Computed effects of sequence changes in an antibody Fv against a YlxR family protein

The target was a YlxR family protein from a Chloroflexota bacterium; the sequence shown may be one domain of it. The binder was an antibody Fv, a heavy-chain and a light-chain variable domain. All structures and binding outcomes reported here were computed, and none was measured. Residues are numbered sequentially along each chain as shown.

Target sequence: MNTRRRHVPQRSCIACKAKTAKRDLLRIVAKPDDGIAFDSGGKLSGRGAYLCVECAVKPLNIRKGRLEHTLRTKIADEEWQAVTAELIDYTAALSQVHTV

Starting design: VH: QVQLQQSGAELVKPGASVKLSCKASGYTFTKYNMNWVRQRPEQGLEWIGWINPYSGKTQYNEKFKGKATLTTDTSSSTAYMQLSRLTSEDSAVYFCARNLGGLAMDYWGQGTLVTVSA VL: DIVMTQSPATLSVTPGDRVSLSCRASQSIYVYLHWYQQKSHESPRLLIKYIWTRLSGIPSRFSGSGSGSDFTLSINSVEPEDVGVYYCQNALNNILTFGAGTKLELK

Computed backbone of the complex, before any changes:
Amino acid sequence: MNTRRRHVPQRSCIACKAKTAKRDLLRIVAKPDDGIAFDSGGKLSGRGAYLCVECAVKPLNIRKGRLEHTLRTKIADEEWQAVTAELIDYTAALSQVHTV
Amino acid sequence: QVQLQQSGAELVKPGASVKLSCKASGYTFTKYNMNWVRQRPEQGLEWIGWINPYSGKTQYNEKFKGKATLTTDTSSSTAYMQLSRLTSEDSAVYFCARNLGGLAMDYWGQGTLVTVSA
Amino acid sequence: DIVMTQSPATLSVTPGDRVSLSCRASQSIYVYLHWYQQKSHESPRLLIKYIWTRLSGIPSRFSGSGSGSDFTLSINSVEPEDVGVYYCQNALNNILTFGAGTKLELK
Repeated sequence: MNTRRRHVPQRSCIACKAKTAKRDLLRIVAKPDDGIAFDSGGKLSGRGAYLCVECAVKPLNIRKGRLEHTLRTKIADEEWQAVTAELIDYTAALSQVHTV
Repeated sequence: QVQLQQSGAELVKPGASVKLSCKASGYTFTKYNMNWVRQRPEQGLEWIGWINPYSGKTQYNEKFKGKATLTTDTSSSTAYMQLSRLTSEDSAVYFCARNLGGLAMDYWGQGTLVTVSA
Repeated sequence: DIVMTQSPATLSVTPGDRVSLSCRASQSIYVYLHWYQQKSHESPRLLIKYIWTRLSGIPSRFSGSGSGSDFTLSINSVEPEDVGVYYCQNALNNILTFGAGTKLELK
């Protein structure tokens, strides 16, 4: 692997500010029609915000207003709740895979 | 479509052991934990434990430590629970259920009735 | 150990009633609270995960609310098919604990 030429942008977690490799962070994107989506594949277009796994499993500690500001979009409560469920499910699945 | 097919009813004597099976289909077996849940007659649900089929890691309800042993066979996508030293208190329906992340059990087997009779 | 307390034990209703089923945890379990329905002679069915998120196919008359340690399952217009037992489940720290259940029955 030629890591010197190909590595790997870093991003900060919106909640704890820890800086780490972008591929290790969970991405939330602003949708074109207002609102947000969890971008598990990293392939959705739009303004993104990033969360580390440790913050994603504590969604009540993530300030919705901060995410709205960063993404320049309004987030309905129902949408925030749905994305929260997706983040927890995804990170729990990662833990199950990584426990080997 | 996800299915969890459990083994048939068991009639056993006190002191015996029994091994129940739960065959999974319609999903990648190693990506989800498998839970076991007991329901005694006219009573509520009791979580027994879960097993991670990828790593073999287990977690048990303290009440069932020494009673239940969870294993899997990934080549046949089958989870097993062995119940040891059965008493009449162990007569119940036993369910397997896979969990989503965060331990929400989204698919359940049909249950296996175990009857312990002197 | 986290204890889940459900009340009432039995709730007798008429179709069309708005009902609320209570679940309390002995300590904060954050969002790690799930609700199940079990109809007579059936396996349990997951209704709601993480306090408020309905699974696909669950009627919109079911909703969840609460925070921390005090949770409610609401049915805004009970239908006869809703008869059964409803369980809340704690999922904090990879340990599962069920409440004793609330039996919903028709008058």

The site was largely helical. In the starting model, the light chain covered target V57, P59, L60, Q81, A85, I88 and D89, while the heavy chain reached Q96 and V100 near the C-terminus. Light-chain K49 formed a salt bridge with D89. Each candidate below was compared with the baseline, meaning the best design so far.

1. Once heavy-chain G102A + light-chain Y32F + Y50F were introduced, the binder became a weaker one by prediction, and the baseline stood. In the baseline, G102 (CDR-H3) only grazed target A92. Y32 (CDR-L1) made a side-chain H-bond to the backbone of V57 and packed on I88, while Y50 (CDR-L2) packed on A85, I88 and D89 and H-bonded to D89. The candidate's interface was not modelled reliably. Phenylalanine lacks tyrosine's hydroxyl, so lost H-bonds may have contributed.

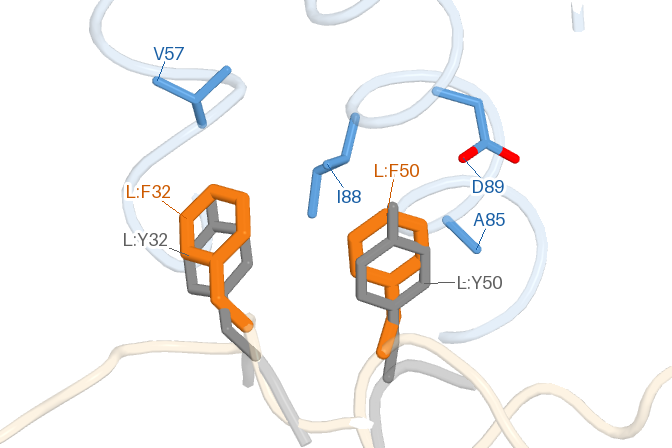
Light-chain Y32F and Y50F near target V57, A85, I88 and D89, with old side chains in gray, new ones in orange and target residues in blue. These views use one predicted model apiece and draw its polar contacts as dashes; the description keeps to bonds found in a majority of the models.

2. Heavy-chain N99I + L100I + light-chain T53Q: the predicted call was worse, and the baseline was kept. Both heavy-chain residues, in CDR-H3, had only marginal contact with target Q96. T53, in CDR-L2, packed on A85. No dependable pose was obtained for the new side chains. Glutamine's polar amide probably suited A85 less well than threonine's methyl group, but the three changes were not separated.

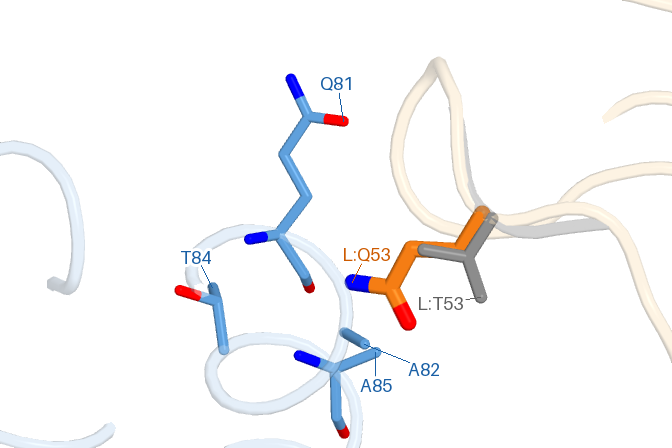
Light-chain T53Q, laid onto the earlier design's pose, near target Q81, A82, T84 and A85.

3. As a result of light-chain V31P + Y32F + Y50S, affinity toward the target was predicted to be lost, so the baseline did not move. V31 (CDR-L1) had packed on target P59 and L60, Y32 had bonded to the V57 backbone and packed on I88, and Y50 had covered A85, I88 and D89. The model gave no trustworthy replacement for these contacts. Serine is much smaller than tyrosine and has no ring, which may have left the surface around Y50 poorly covered.

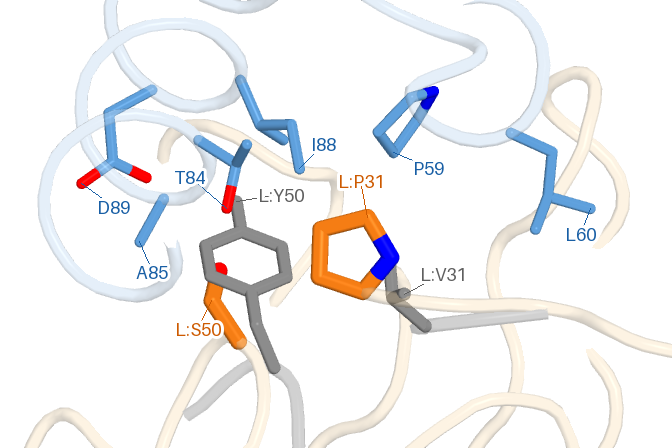
Light-chain V31P and Y50S near target P59, L60, T84, A85, I88 and D89.

4. The heavy-chain N33D + Y54R + S55N variant was predicted to show weaker binding than the baseline, which was retained. N33 (CDR-H1) had packed on target Q96, and Y54 and S55 (both CDR-H2) on V100. The variant's contacts could not be placed with confidence. One plausible factor is that charged arginine was a poorer partner for hydrophobic V100 than tyrosine's ring.

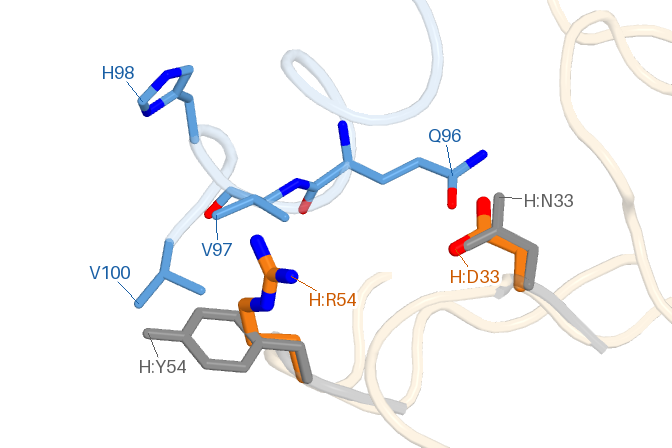
Heavy-chain N33D and Y54R, laid onto the earlier design's pose, near target Q96, V97, H98 and V100.

5. Two changes were made to the binder: heavy-chain Y32H + light-chain Y30D. The predicted outcome for binding was a large improvement, and this candidate became the baseline. Position 32, in CDR-H1, stayed at the margin of target Q96 with either residue. At position 30, in CDR-L1, tyrosine had only brushed L60, whereas aspartate packed on both K58 and L60. Its negative charge beside a lysine probably helped, although Y32H was not tested separately.

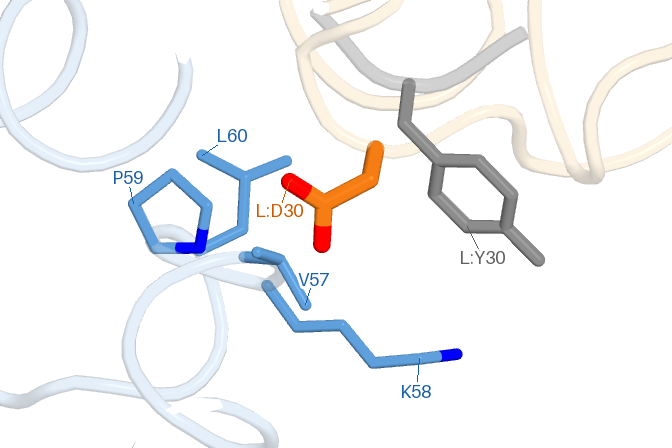
Light-chain Y30D near target V57, K58, P59 and L60.

6. Once heavy-chain L100Y + G102P + light-chain L33V were introduced, the binder became a tighter one by prediction, and it was carried forward as the baseline. In CDR-H3, L100 had no lasting target contact, but Y100 packed on D89; G102 had only skimmed I88 and A92, but P102 packed on both. Position 33 (CDR-L1) touched nothing on the target before or after. Light-chain D30 also gained a side-chain H-bond to the backbone of L60. Proline's larger nonpolar surface plausibly suited I88 and A92, but the share of each change is unknown.

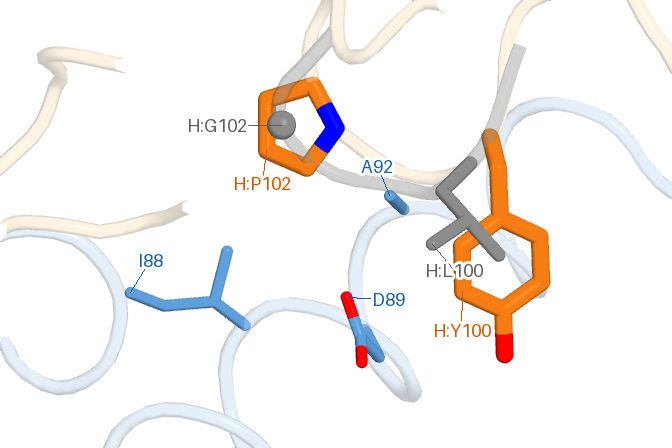
Heavy-chain L100Y and G102P near target I88, D89 and A92.

7. Light-chain Y50Q + W52S: the predicted call was far worse, and the baseline was unchanged. Both positions lie in CDR-L2. Y50 had packed on target A85, I88 and D89 and H-bonded to D89, and W52 had packed on Q81. The new interface was not resolved reliably. Two aromatic rings were removed at once, and the lost packing surface may account for much of the decline.

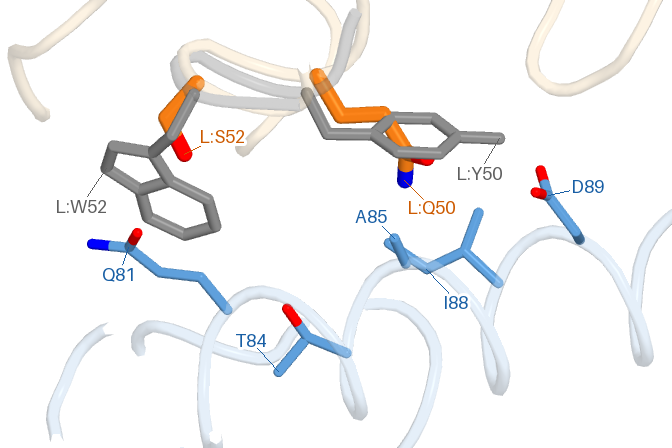
Light-chain Y50Q and W52S, laid onto the earlier design's pose, near target Q81, T84, A85, I88 and D89.

8. As a result of light-chain V31L + Y32R + T53N, affinity toward the target was predicted to be lost by a wide margin, leaving the baseline in place. V31 had packed on target P59 and L60, T53 on A85, and Y32 on V57 and I88, with a side-chain H-bond to the V57 backbone. None of these contacts could be assigned with confidence afterward. Arginine's charge was probably ill suited to hydrophobic V57 and I88, though the other two changes may also have contributed.

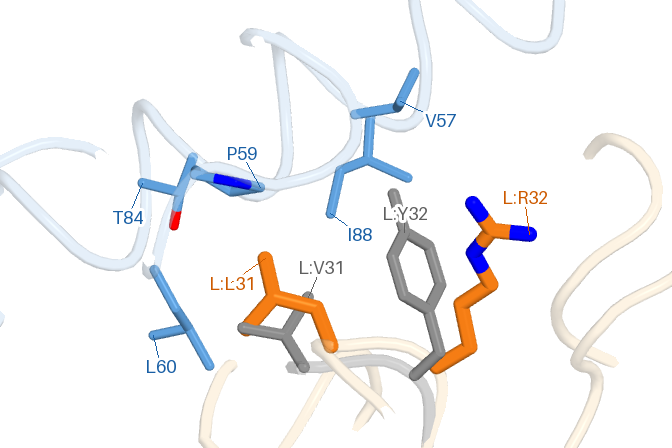
Light-chain V31L and Y32R near target V57, P59, L60, T84 and I88.

9. The heavy-chain K31R + light-chain K49R variant was predicted to bind about on par with the baseline, and it was not adopted. K31 (CDR-H1) had sat at the edge of target Q96; R31 made an H-bond to Q96 through its own backbone. K49, a framework residue, formed a salt bridge with D89, and R49 kept it. Both residues are positively charged, which probably explains why the swap at 49 was tolerated.

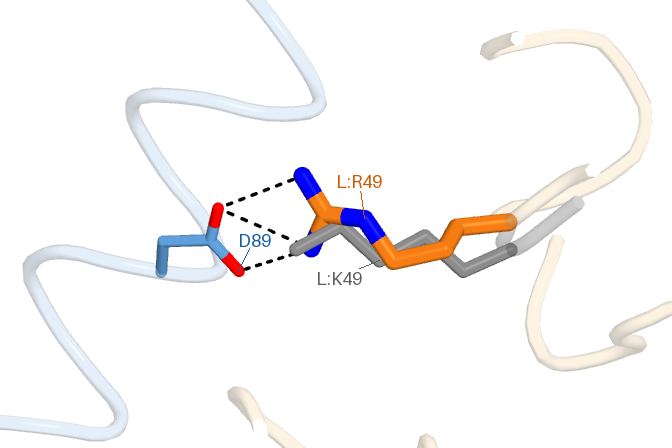
Light-chain K49R near target D89.

10. Three changes were made to the binder: heavy-chain N99H + Y100W + light-chain Y50W. The predicted outcome for binding was a steep decline, and the baseline remained. H99 lost its predecessor's slight contact with target Q96. W100 still packed on D89 and added an H-bond to it. W50 kept the H-bond to D89 and the packing on A85 and I88, but no longer packed on D89. Light-chain W52 gained contact with T84, while heavy-chain P102 lost I88. These mixed shifts do not account for so large a drop.

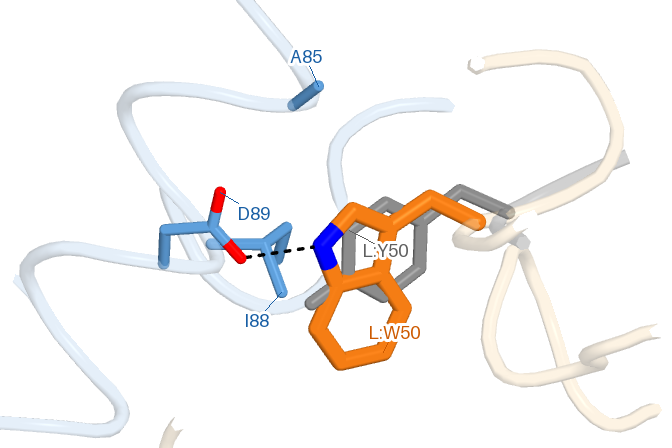
Light-chain Y50W near target A85, I88 and D89.

11. Once heavy-chain N52T + light-chain D30I were introduced, the binder became a far weaker one by prediction, and the baseline was kept. Position 52 (CDR-H2) had no stable target contact with either residue. At position 30, D30 had packed on K58 and L60 and H-bonded to the L60 backbone; I30 packed only on K58. Light-chain Y32 also lost its packing on V57. Isoleucine has neither the charge to complement K58 nor a polar group for the H-bond, a likely part of the loss.

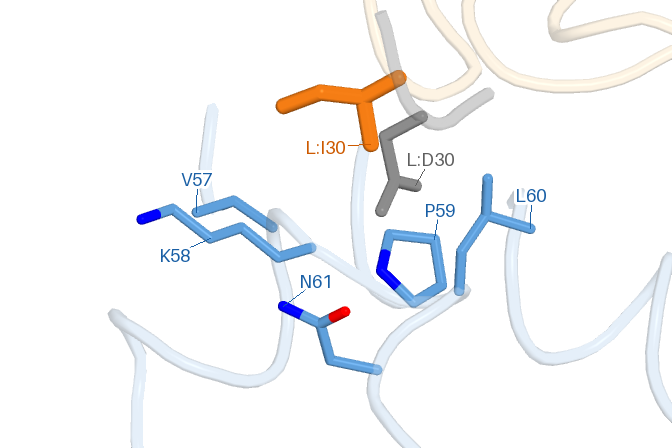
Light-chain D30I near target V57, K58, P59, L60 and N61.

12. Light-chain L92Y + L96S: the predicted call was better, and the candidate became the baseline. Both positions are in CDR-L3, and neither leucine had a lasting target contact. Y92 came just within reach of K58, while S96 made no contact. The larger gains were on the heavy chain, all at Q96: a backbone H-bond from T30, an H-bond from N33, and a side-chain H-bond from N52 to the Q96 backbone. The contacts do not show how the light-chain changes produced these gains.

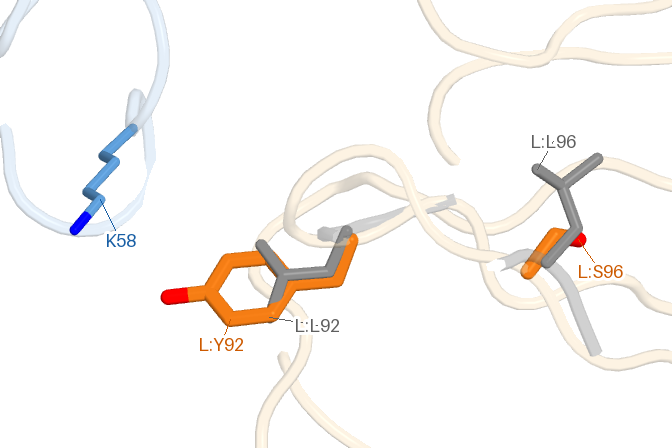
Light-chain L92Y and L96S near target K58.

13. As a result of heavy-chain K31A + light-chain W52H, affinity toward the target was predicted to be lost, and the baseline held. Position 31 stayed on the fringe of target Q96 and V97, and position 52 still packed on Q81. The one recorded loss was light-chain V31's packing on L60. Histidine is smaller than tryptophan, so reduced bulk at 52 may have mattered, but the contacts explain little.

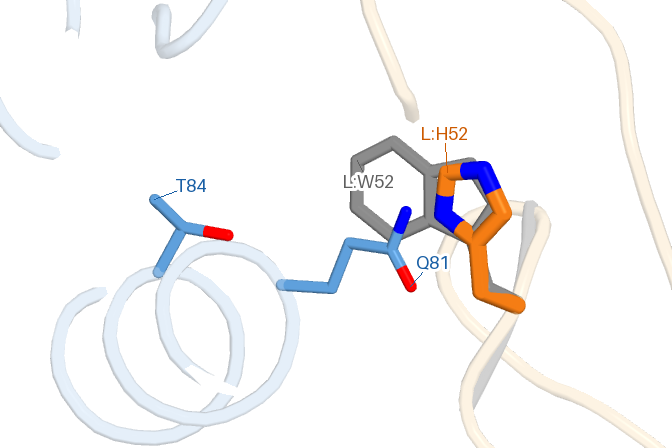
Light-chain W52H near target Q81 and T84.

14. The heavy-chain N33S + light-chain D30Y + Y50F variant was predicted to show far weaker binding than the baseline, which was retained. N33 had H-bonded to target Q96; D30 had packed on K58 and L60 and H-bonded to the L60 backbone; Y50 had packed on A85, I88 and D89 and H-bonded to D89. No reliable arrangement emerged for the replacements. Loss of the negative charge beside K58 is one likely contributor among the three changes.

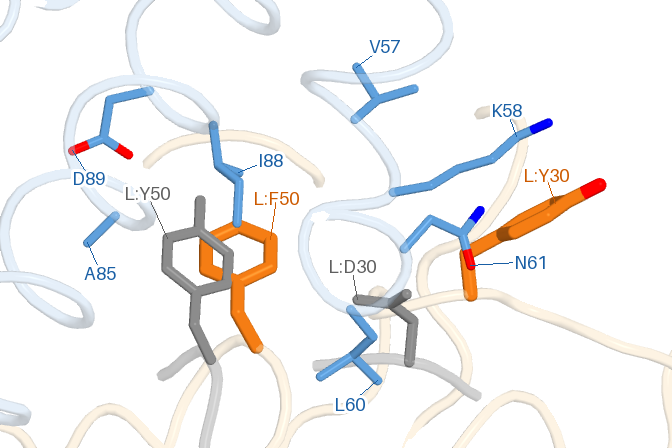
Light-chain D30Y and Y50F near target V57, K58, L60, N61, A85, I88 and D89.

15. Three changes were made to the binder: heavy-chain Y54E + light-chain Y50F + Y92R. The predicted outcome for binding was a large decline, and the baseline stayed. Y54 had packed on target V97, but E54 made only passing contact with Q96, V97 and H98. F50 kept A85 and I88 but lost both the packing and the H-bond to D89. R92 lost the slight contact with K58. H-bonds to Q96 from the T30 backbone and N52 also disappeared. Charged glutamate was probably a poor match for hydrophobic V97.

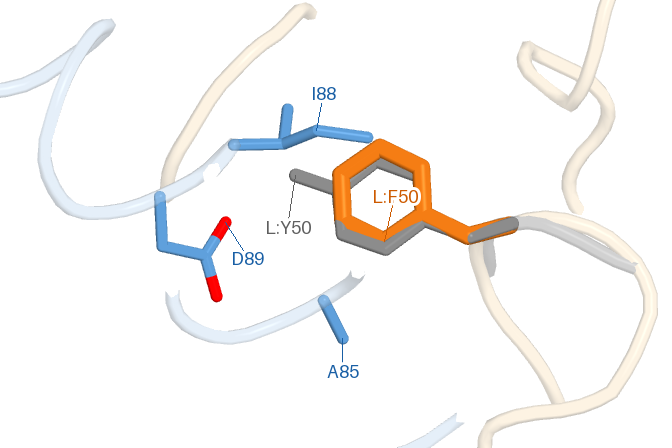
Light-chain Y50F near target A85, I88 and D89.

16. Once light-chain Y50F + Y92F were introduced, the binder became a weaker one by prediction, so the baseline was kept. F50 again packed on target A85 and I88 without contacting D89, and F92 lost the faint contact with K58. Each change removed only a hydroxyl, which suggests that these polar groups mattered, although the two positions were not separated.

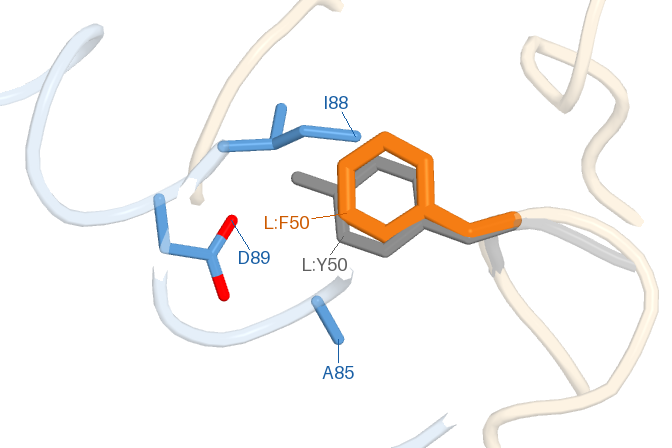
Light-chain Y50F, made together with Y92F, near target A85, I88 and D89.

17. Heavy-chain K31T + light-chain W52L: the predicted call was far worse, and the baseline did not change. T31 remained peripheral to target Q96 and V97, and L52 still packed on Q81. Light-chain D30 gained packing on P59, but V31 lost L60 and T53 lost A85. Leucine is smaller than tryptophan and not aromatic, which may have weakened the packing in this region.

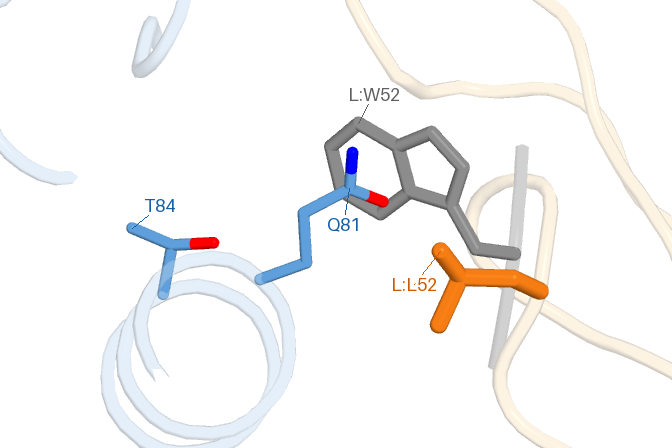
Light-chain W52L near target Q81 and T84.

The overall best was therefore the candidate from paragraph 12, predicted to bind far better than the starting design. It carried heavy-chain Y32H + L100Y + G102P and light-chain Y30D + L33V + L92Y + L96S.

Final design: VH: QVQLQQSGAELVKPGASVKLSCKASGYTFTKHNMNWVRQRPEQGLEWIGWINPYSGKTQYNEKFKGKATLTTDTSSSTAYMQLSRLTSEDSAVYFCARNYGPLAMDYWGQGTLVTVSA VL: DIVMTQSPATLSVTPGDRVSLSCRASQSIDVYVHWYQQKSHESPRLLIKYIWTRLSGIPSRFSGSGSGSDFTLSINSVEPEDVGVYYCQNAYNNISTFGAGTKLELK

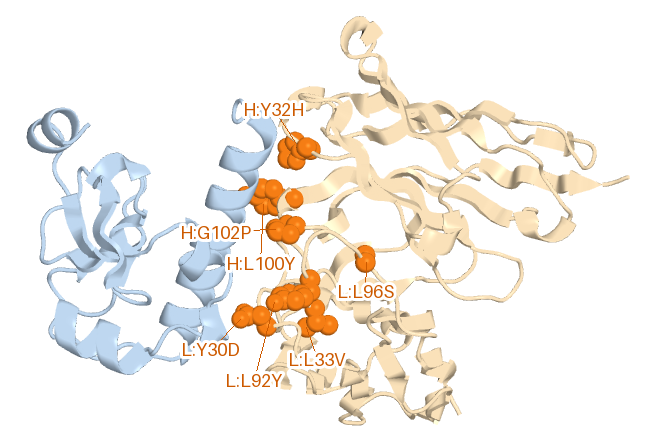
The whole final complex, with the target in pale blue, the binder in pale orange and the side chains that differ from the start as orange spheres.

The predictions favored a binder whose light chain held the center of the site. At light-chain 50, they favored tyrosine, which both packs on A85 and I88 and H-bonds to D89; every candidate with phenylalanine, serine, glutamine or tryptophan there ranked lower, always alongside other changes. Position 49 needed a positive charge for D89, and lysine and arginine appeared interchangeable. Position 30 favored aspartate beside K58 and the L60 backbone, over tyrosine or isoleucine. Tyrosine at 32, valine at 31, threonine at 53 and a large aromatic, tryptophan, at 52 were also best left alone, since every candidate altering them was predicted to be weaker.

On the heavy chain, the predictions favored asparagine at 33 and 52 for H-bonding to Q96, an uncharged aromatic at 54 against the hydrophobic C-terminal stretch, and proline at 102 against I88 and A92. Tyrosine at 100 came with a gain, but its own share is unknown. The main things to avoid were charged side chains facing V57, I88 or V97, and the loss of polar groups that reach D89 or the L60 backbone. Because most changes were tested together, these preferences describe positions more securely than they measure any single substitution.